Substitutions at the Interface of a Minibinder for an IstB-like ATP-Binding Domain Protein

The target is an IstB-like ATP-binding protein domain-containing protein from Alphaproteobacteria, and the sequence used here may be one domain of it.

Target sequence: MMERQQILATMGELKLFGMKAAYDEIIKVALKRSHEPHQIVGDLLQAEISEKQARSIRYQMTIEGPMRS

The binder is a 93-residue minibinder.

Starting design: MTKEEKEEILKKFLEQSKSAEGAIEKALYYGKKLKKKLKKEGKLTKKIKKHIKQAERNGKFYIRIIRPAKASKEFLDRRRRDAKLFLLYLLKQ

Predicted structure:
Amino acid sequence: MMERQQILATMGELKLFGMKAAYDEIIKVALKRSHEPHQIVGDLLQAEISEKQARSIRYQMTIEGPMRS
Amino acid sequence: MTKEEKEEILKKFLEQSKSAEGAIEKALYYGKKLKKKLKKEGKLTKKIKKHIKQAERNGKFYIRIIRPAKASKEFLDRRRRDAKLFLLYLLKQ
């Protein structure tokens, strides 16, 4: 069985930074709300998609600077 | 939209967004206002519409996690940072 530290390290190796950043919070919610396994997987996927979308905005802000008129 | 108008929106956002939930909610609130202004100015591209829709979906997702998880400071700081950057992205258009 893969332990928490191994899961986070593997997410890092796979460059799943959204999942890695949200893992603990998603597990806490799942335990509190008694989520089914597919809900946990879905939340991890949503966290990763959300991170990729945020990275796209950060890239755009980097190449154009913080403010234009 | 004038530079002064953009600066006033950012100022109000910063005053109202000290929590992660607040930052997300205010970024989406001003995002809707900015969408209308960008449309009026002929600047509302498909790409910008997509980013706004994605921000709404992402905001709802993270708000559902923040409260019950008692999210870490690091998690909350990331949400505030991303909410601010989304607003700045729209103001830059």

All structures, contacts and effects on binding described here are computed by a prediction model; none has been measured.

The site on the target is mostly helical. One stretch runs from Ala21 to Arg33, a second from Asp43 to Glu64, and a short loop, Gly65 to Arg68, follows. It mixes greasy side chains (Ile57, Met61, Val29) with charged ones: Glu25, Asp43, Glu51 and Glu64 are acidic, while Lys28, Lys32, Arg33 and Arg58 are basic. The binder meets it with its third helix, its fourth helix and the loop between them. On helix 3, Phe61 lies against the target's Asp43, Gln46 and Ala47. On helix 4, Leu85 and Tyr89 cover Ile57 and Met61, and Asp82 forms a salt bridge with Arg58. Each variant below carries two substitutions and is compared with the parent, the design currently carried forward.

The first variant combines K70W, in the loop, with L85R, on helix 4. In the parent, Lys70 only grazes the target's Lys28, while Leu85 rests on Ile57, Arg58 and Met61. The pair is predicted to weaken binding greatly, and the parent is kept. Trp70 now lies against the target's Lys28 and Lys32, but Arg85 touches only Arg58, a residue of the same charge. Placing a positive charge there in place of a greasy side chain probably contributes, though the pair does not separate the two effects.

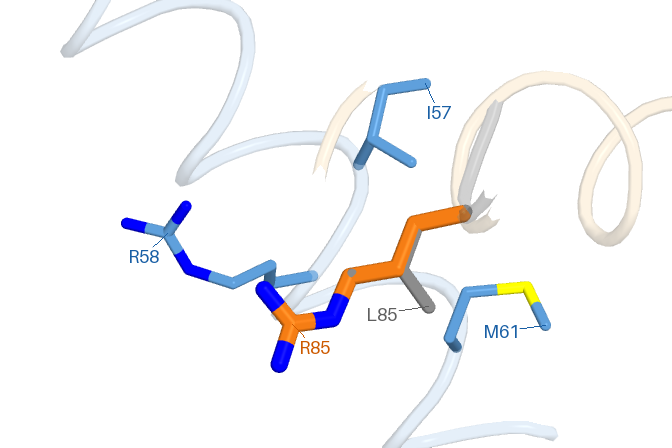
Close-up of L85R, with the old side chain in gray, the new one in orange and the target's Ile57, Arg58 and Met61 in blue. Throughout, dashed lines are the polar contacts of just the one model drawn; a bond that most other predictions lack is treated as absent in the text.

Next come F61N, on helix 3, and R78K, on helix 4. Phe61 covers the target's Asp43, Gln46 and Ala47; Arg78 sits on Ala21. This variant is predicted to diminish binding, so the parent stays. Asn61 reaches only Gln46. Lys78 gains a salt bridge with the target's Glu51, although it also comes near the like-charged Arg58. A likely reason for the loss is that the smaller, polar Asn covers less of the surface than Phe did.

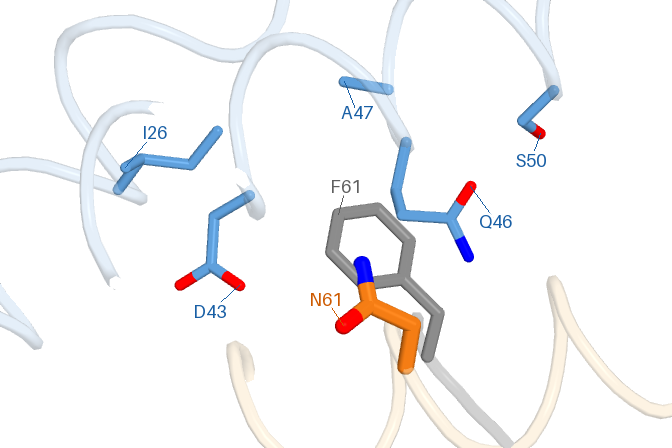
Close-up of F61N beside the target's Ile26, Asp43, Gln46, Ala47 and Ser50.

The following variant has R81W and K92L, both on helix 4. Arg81 lies near the target's Arg58, a pairing of like charges. Lys92 rests on Met61 and Glu64, and its side chain hydrogen-bonds to the backbone of Glu64 and Gly65. Together the substitutions are expected to hurt, and they are not carried forward. Trp81 finds no steady partner, and Leu92 lies against Met61 and Arg68 without any hydrogen bond. Leu cannot replace the polar contacts of Lys, which may explain the result, even with the like-charge pair gone.

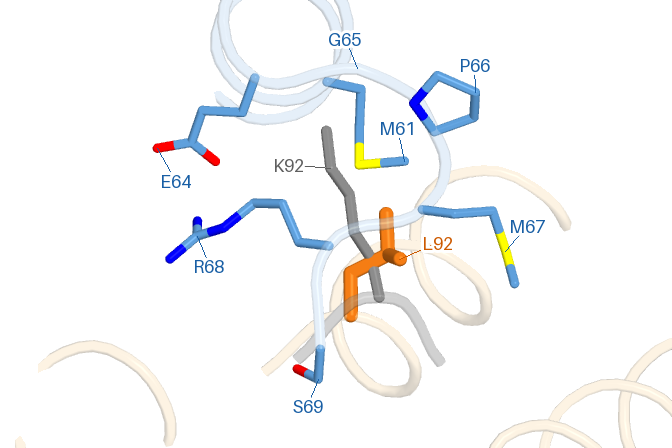
Close-up of K92L at the target's Met61, Glu64, Gly65, Pro66, Met67, Arg68 and Ser69.

In the loop, P68A is paired with F86Y on helix 4. The parent's Pro68 makes a backbone hydrogen bond to the target's Lys32 and lies on Arg33; Phe86 has only light contact with Ile57. The variant is predicted to weaken binding by a large margin, and the parent remains. The model gives no reliable placement for this variant, so there are no new contacts to read, and the cause cannot be assigned to either substitution.

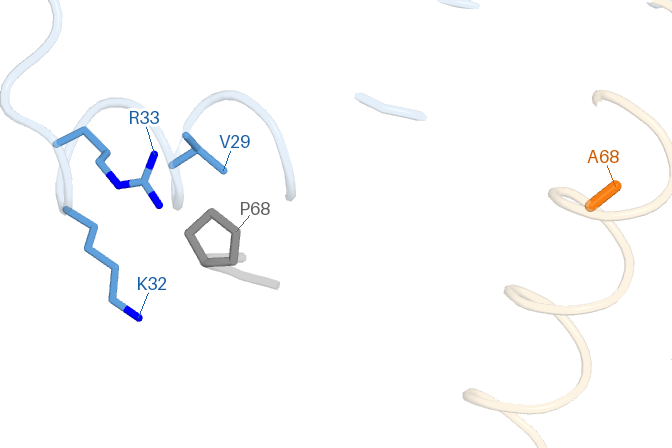
Close-up of P68A, with the variant laid onto the parent's pose, near the target's Val29, Lys32 and Arg33.

K6R, on helix 1, is tested with H51F, on helix 3. Lys6 has no steady contact with the target, and His51 rests on Ile57. Predicted binding is essentially unchanged, and the parent is retained. Arg6 also touches nothing steadily. Phe51 still covers Ile57, adds Gln53, and makes a backbone hydrogen bond to Gln53. Elsewhere, binder Arg57 loses its hydrogen bond to the target's Gln46, and Tyr89 moves off Met61, so gains and losses may roughly cancel.

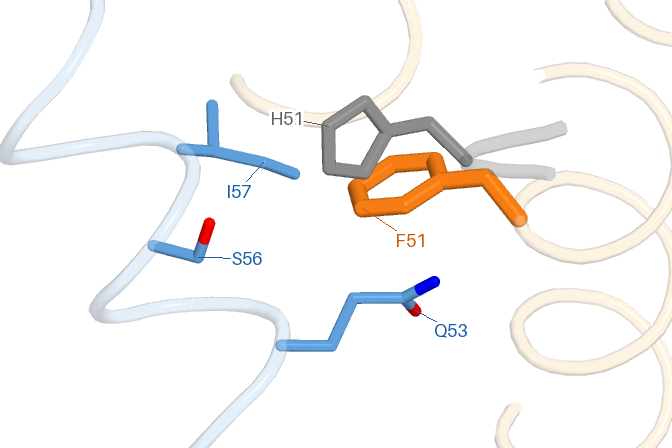
Close-up of H51F near the target's Gln53, Ser56 and Ile57.

Another variant joins Y62H, on helix 3, to L76N, on helix 4. Tyr62 lies against the target's Ser50, while Leu76 has no steady target contact. The change is expected neither to help nor to hurt, and the parent stays in place. His62 hydrogen-bonds to Ser50 instead of lying against it, and Asn76 remains without a partner. One modest contact with Ser50 appears to have been exchanged for another.

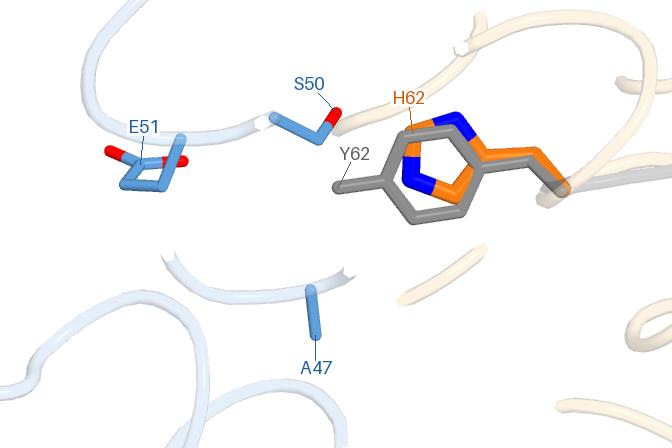
Close-up of Y62H at the target's Ala47, Ser50 and Glu51.

Helix 3 then receives two substitutions at once, H51Q and Y62W. As before, the parent's His51 rests on the target's Ile57 and its Tyr62 on Ser50. This variant is predicted to strengthen binding, and it becomes the new parent. Gln51 hydrogen-bonds to Gln53 through both its backbone and its side chain. Trp62 spreads over Ala22, Ala47 and Ser50 and also hydrogen-bonds to Ser50. The larger aromatic surface of Trp is a plausible source of the gain, but Gln51 may share in it.

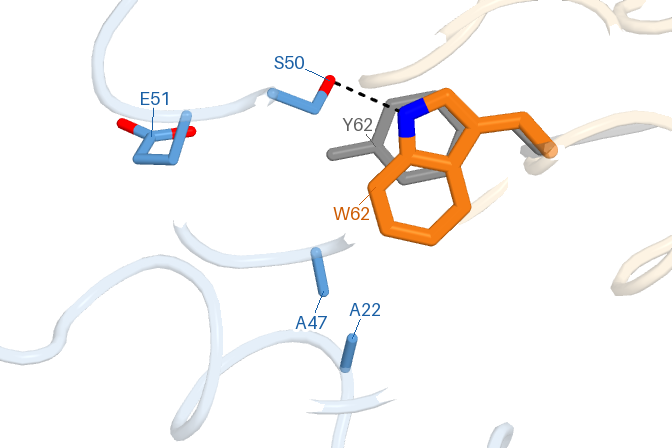
Close-up of Y62W with the target's Ala22, Ala47, Ser50 and Glu51.

From this new parent, K6V on helix 1 is combined with L85V on helix 4. Lys6 here grazes the target's Ser69, and Leu85 lies against Ile57 and Arg58. Binding is predicted to stay about the same, so the pair is not adopted. Val6 has no steady contact, and Val85 touches Ile57, Arg58 and Met61 only lightly. Val is smaller than Leu but still greasy, which may be why the exchange is tolerated.

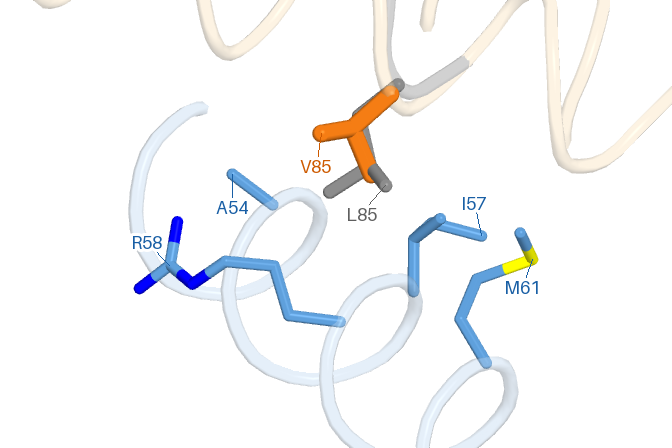
Close-up of L85V beside the target's Ala54, Ile57, Arg58 and Met61.

Two helix 3 positions change in the next variant, Q51L and F61E. Gln51 holds its two hydrogen bonds to the target's Gln53, and Phe61 covers Asp43, Gln46 and Ala47. The variant is predicted to diminish binding severely, and the parent is kept. Leu51 keeps the backbone hydrogen bond and rests on Ile57. Glu61 still reaches Gln46 but now sits near Asp43, which carries the same negative charge. That repulsion is a likely contributor; the salt bridge between binder Asp82 and the target's Arg58 is also lost.

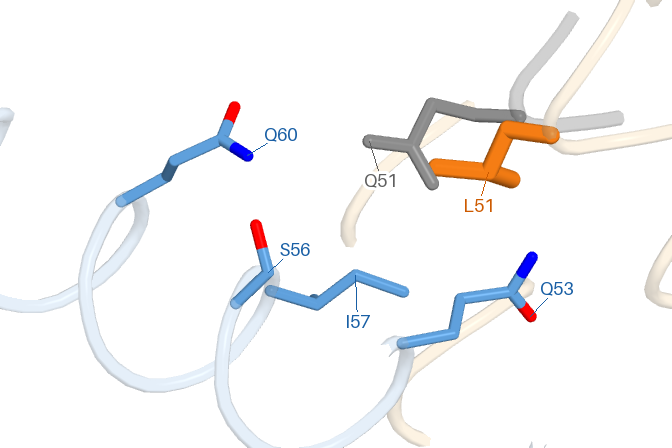
Close-up of Q51L near the target's Gln53, Ser56, Ile57 and Gln60.

L85V returns, now with A69Q in the loop. Ala69 only grazes the target's Lys28 and Lys32, and Leu85 again lies on Ile57 and Arg58. The pair is predicted to boost binding, and it is carried forward as the parent. The side chain of Gln69 hydrogen-bonds to the backbone of Glu25 and lies against Lys28 and Val29, while Val85 keeps only light contacts. Because L85V made little difference when paired with K6V, the longer, polar Gln69 is the likelier source of the gain, though L85V has not been tested alone.

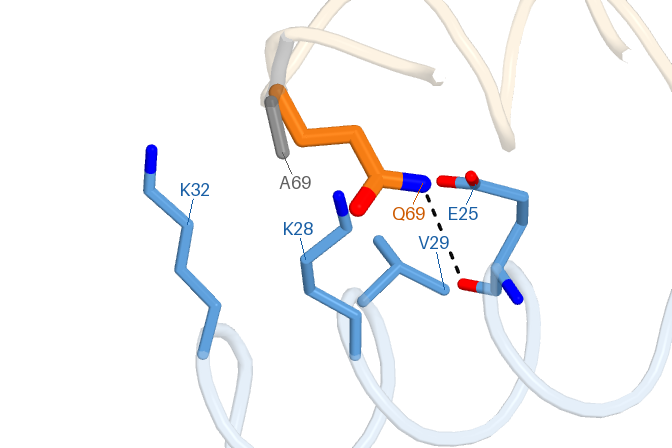
Close-up of A69Q at the target's Glu25, Lys28, Val29 and Lys32.

F61Y, on helix 3, and D82V, on helix 4, are introduced together. Phe61 rests on the target's Asp43, Gln46 and Ala47. Asp82 forms a salt bridge with Arg58, though it also lies near the like-charged Glu51. Binding is predicted to weaken greatly, and the parent is unchanged. Tyr61 gains a hydrogen bond to the backbone of Asp43 but no longer covers Ala47; Val82 lies against Ala54. Val cannot keep the salt bridge with Arg58, which probably accounts for part of the loss.

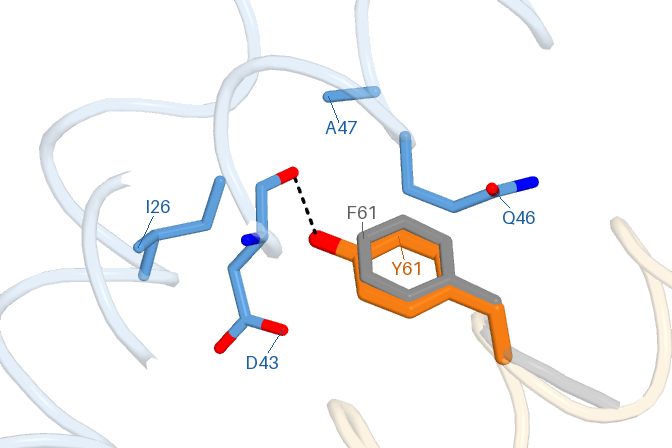
Close-up of F61Y with the target's Ile26, Asp43, Gln46 and Ala47.

The next pair is F61H, on helix 3, and K92I, on helix 4. Phe61 makes the same contacts as before. Lys92 is now more engaged: it has a salt bridge with the target's Glu64, side-chain hydrogen bonds to the backbone of Met61 and Gly65, and contact along the loop from Pro66 to Arg68. The variant is expected to hurt badly, and it is set aside. His61 keeps Asp43 and Gln46 but not Ala47, and Ile92 keeps only Met61. Ile has no charge with which to pair with Glu64, a probable part of the cost.

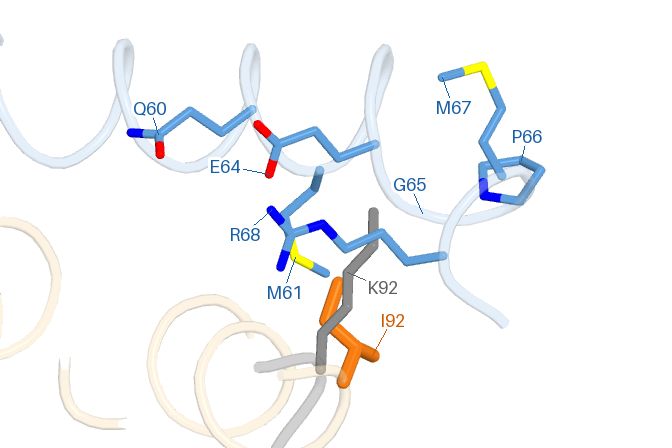
Close-up of K92I near the target's Gln60, Met61, Glu64, Gly65, Pro66, Met67 and Arg68.

K43M, in a loop, accompanies F86N, on helix 4. Lys43 has no steady contact with the target, whereas Phe86 lies against Ile57. This variant is predicted to weaken binding, and the parent stays. Met43 is as free of contacts as Lys43 was, and Asn86 no longer holds Ile57. Replacing a greasy aromatic with a small polar side chain beside Ile57 is the likelier cause, although K43M cannot be ruled out.

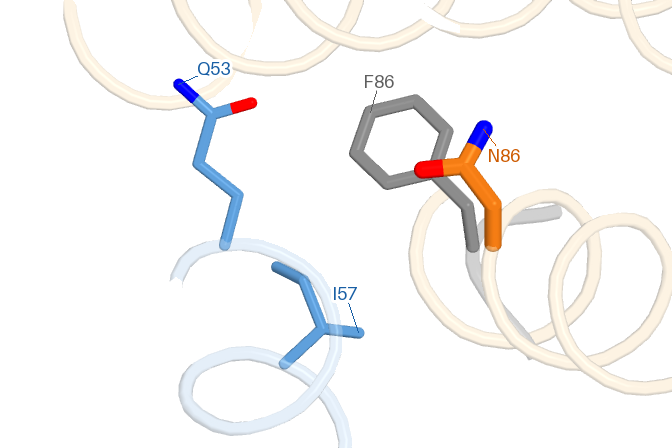
Close-up of F86N beside the target's Gln53 and Ile57.

K47D, on helix 3, is made with Y89H, on helix 4. Lys47 hydrogen-bonds to the target's Gln60; Tyr89 does the same and also rests on Ile57, Gln60 and Met61. Little change in binding is predicted, and the parent is retained. Asp47 has no steady contact, but His89 still lies against all three residues. The hydrogen bonds to Gln60 therefore seem to matter less than the covering of Ile57 and Met61 by a ring.

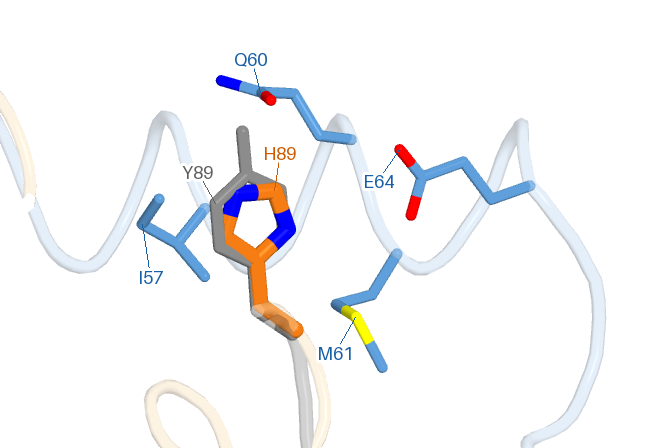
Close-up of Y89H at the target's Ile57, Gln60, Met61 and Glu64.

On helix 3, N58Q is combined with A71G in the loop. Asn58 rests on the target's Ser50 and hydrogen-bonds to Gln53, while Ala71 lightly touches Glu25 and Lys28. The prediction is for no real change, and the pair is not carried forward. Gln58 hydrogen-bonds to Gln46, Ser50 and Gln53, and Gly71 still grazes Glu25. Elsewhere, however, Gln69 loses its hydrogen bond to the backbone of Glu25, which may offset the new contacts.

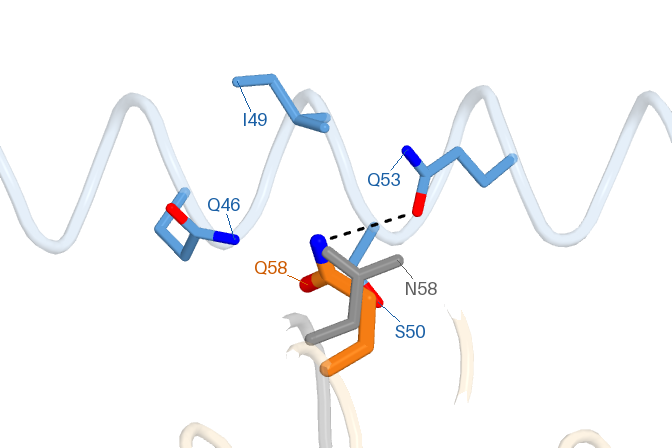
Close-up of N58Q near the target's Gln46, Ile49, Ser50 and Gln53.

F75Y and L91E both fall on helix 4. Phe75 lies against the target's Ala22 and Glu25, and Leu91 grazes Met67. Together they are predicted to diminish binding by a large margin, and the parent is kept. Tyr75 holds the same two residues, and Glu91 loses the slight touch on Met67. Neither local change explains so large an effect. Binder Trp62 does withdraw from Ala22 and Ala47, which may be part of it.

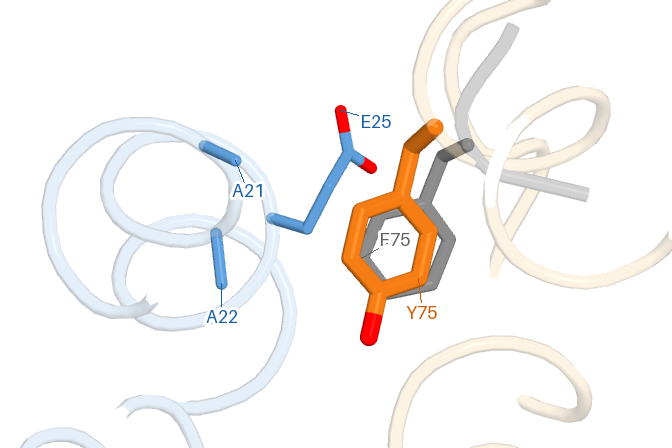
Close-up of F75Y with the target's Ala21, Ala22 and Glu25.

R64Y, on helix 3, is paired with L91W, on helix 4. Arg64 forms a salt bridge with the target's Asp43, and Leu91 again only brushes Met67. The variant is expected to hurt, and the parent stands. Tyr64 turns to Arg33 and His35, lying against both and hydrogen-bonding to them, while Trp91 has no steady contact. An uncharged Tyr cannot keep the salt bridge with Asp43, and the new contacts apparently do not make up for it.

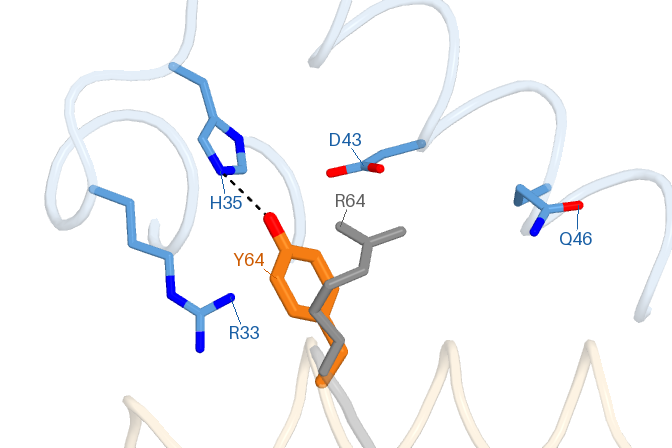
Close-up of R64Y beside the target's Arg33, His35, Asp43 and Gln46.

The best design overall is therefore the parent that carries H51Q, Y62W, A69Q and L85V, and it is predicted to bind far more strongly than the starting design.

Final design: MTKEEKEEILKKFLEQSKSAEGAIEKALYYGKKLKKKLKKEGKLTKKIKKQIKQAERNGKFWIRIIRPQKASKEFLDRRRRDAKVFLLYLLKQ

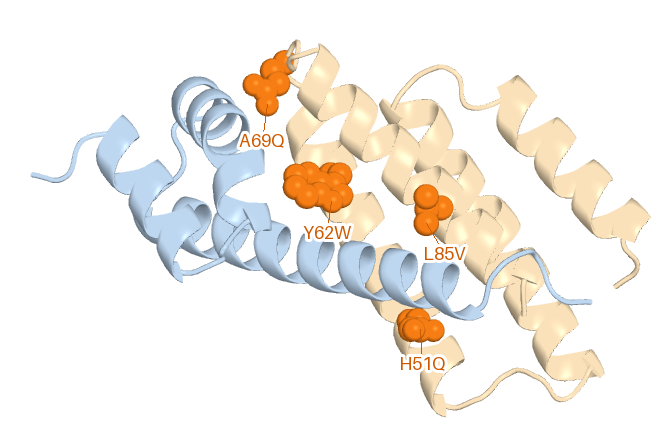
The whole final complex, with the target in pale blue, the binder in pale orange and the side chains that differ from the start shown as orange spheres.

What does this target want from a binder? The predictions favor a broad aromatic at position 61, against Asp43, Gln46 and Ala47. Asn, Glu, Tyr and His there all appear in weakened variants, though always with a second substitution. At 62, Trp suits the patch formed by Ala22, Ala47 and Ser50, while His does about as well as the original Tyr. Near Ile57 and Met61, greasy or ring-bearing side chains are favored: Val is acceptable at 85 and His at 89, whereas Arg at 85 and Asn at 86 appear in weakened variants.

Charge should be matched to the target. The predictions favor keeping Lys92 for Glu64 and the nearby backbone, Arg64 for Asp43 and Asp82 for Arg58, with the caution that each was replaced only alongside another change. In the loop, Gln69 looks useful for reaching the backbone of Glu25, and Pro68 is best left alone until it is tested separately. Positions 6, 47 and 58 appear more forgiving. The main things to avoid are a negative charge beside Asp43, a positive one in place of the greasy contact near Arg58, and trading Lys92 for a purely greasy side chain.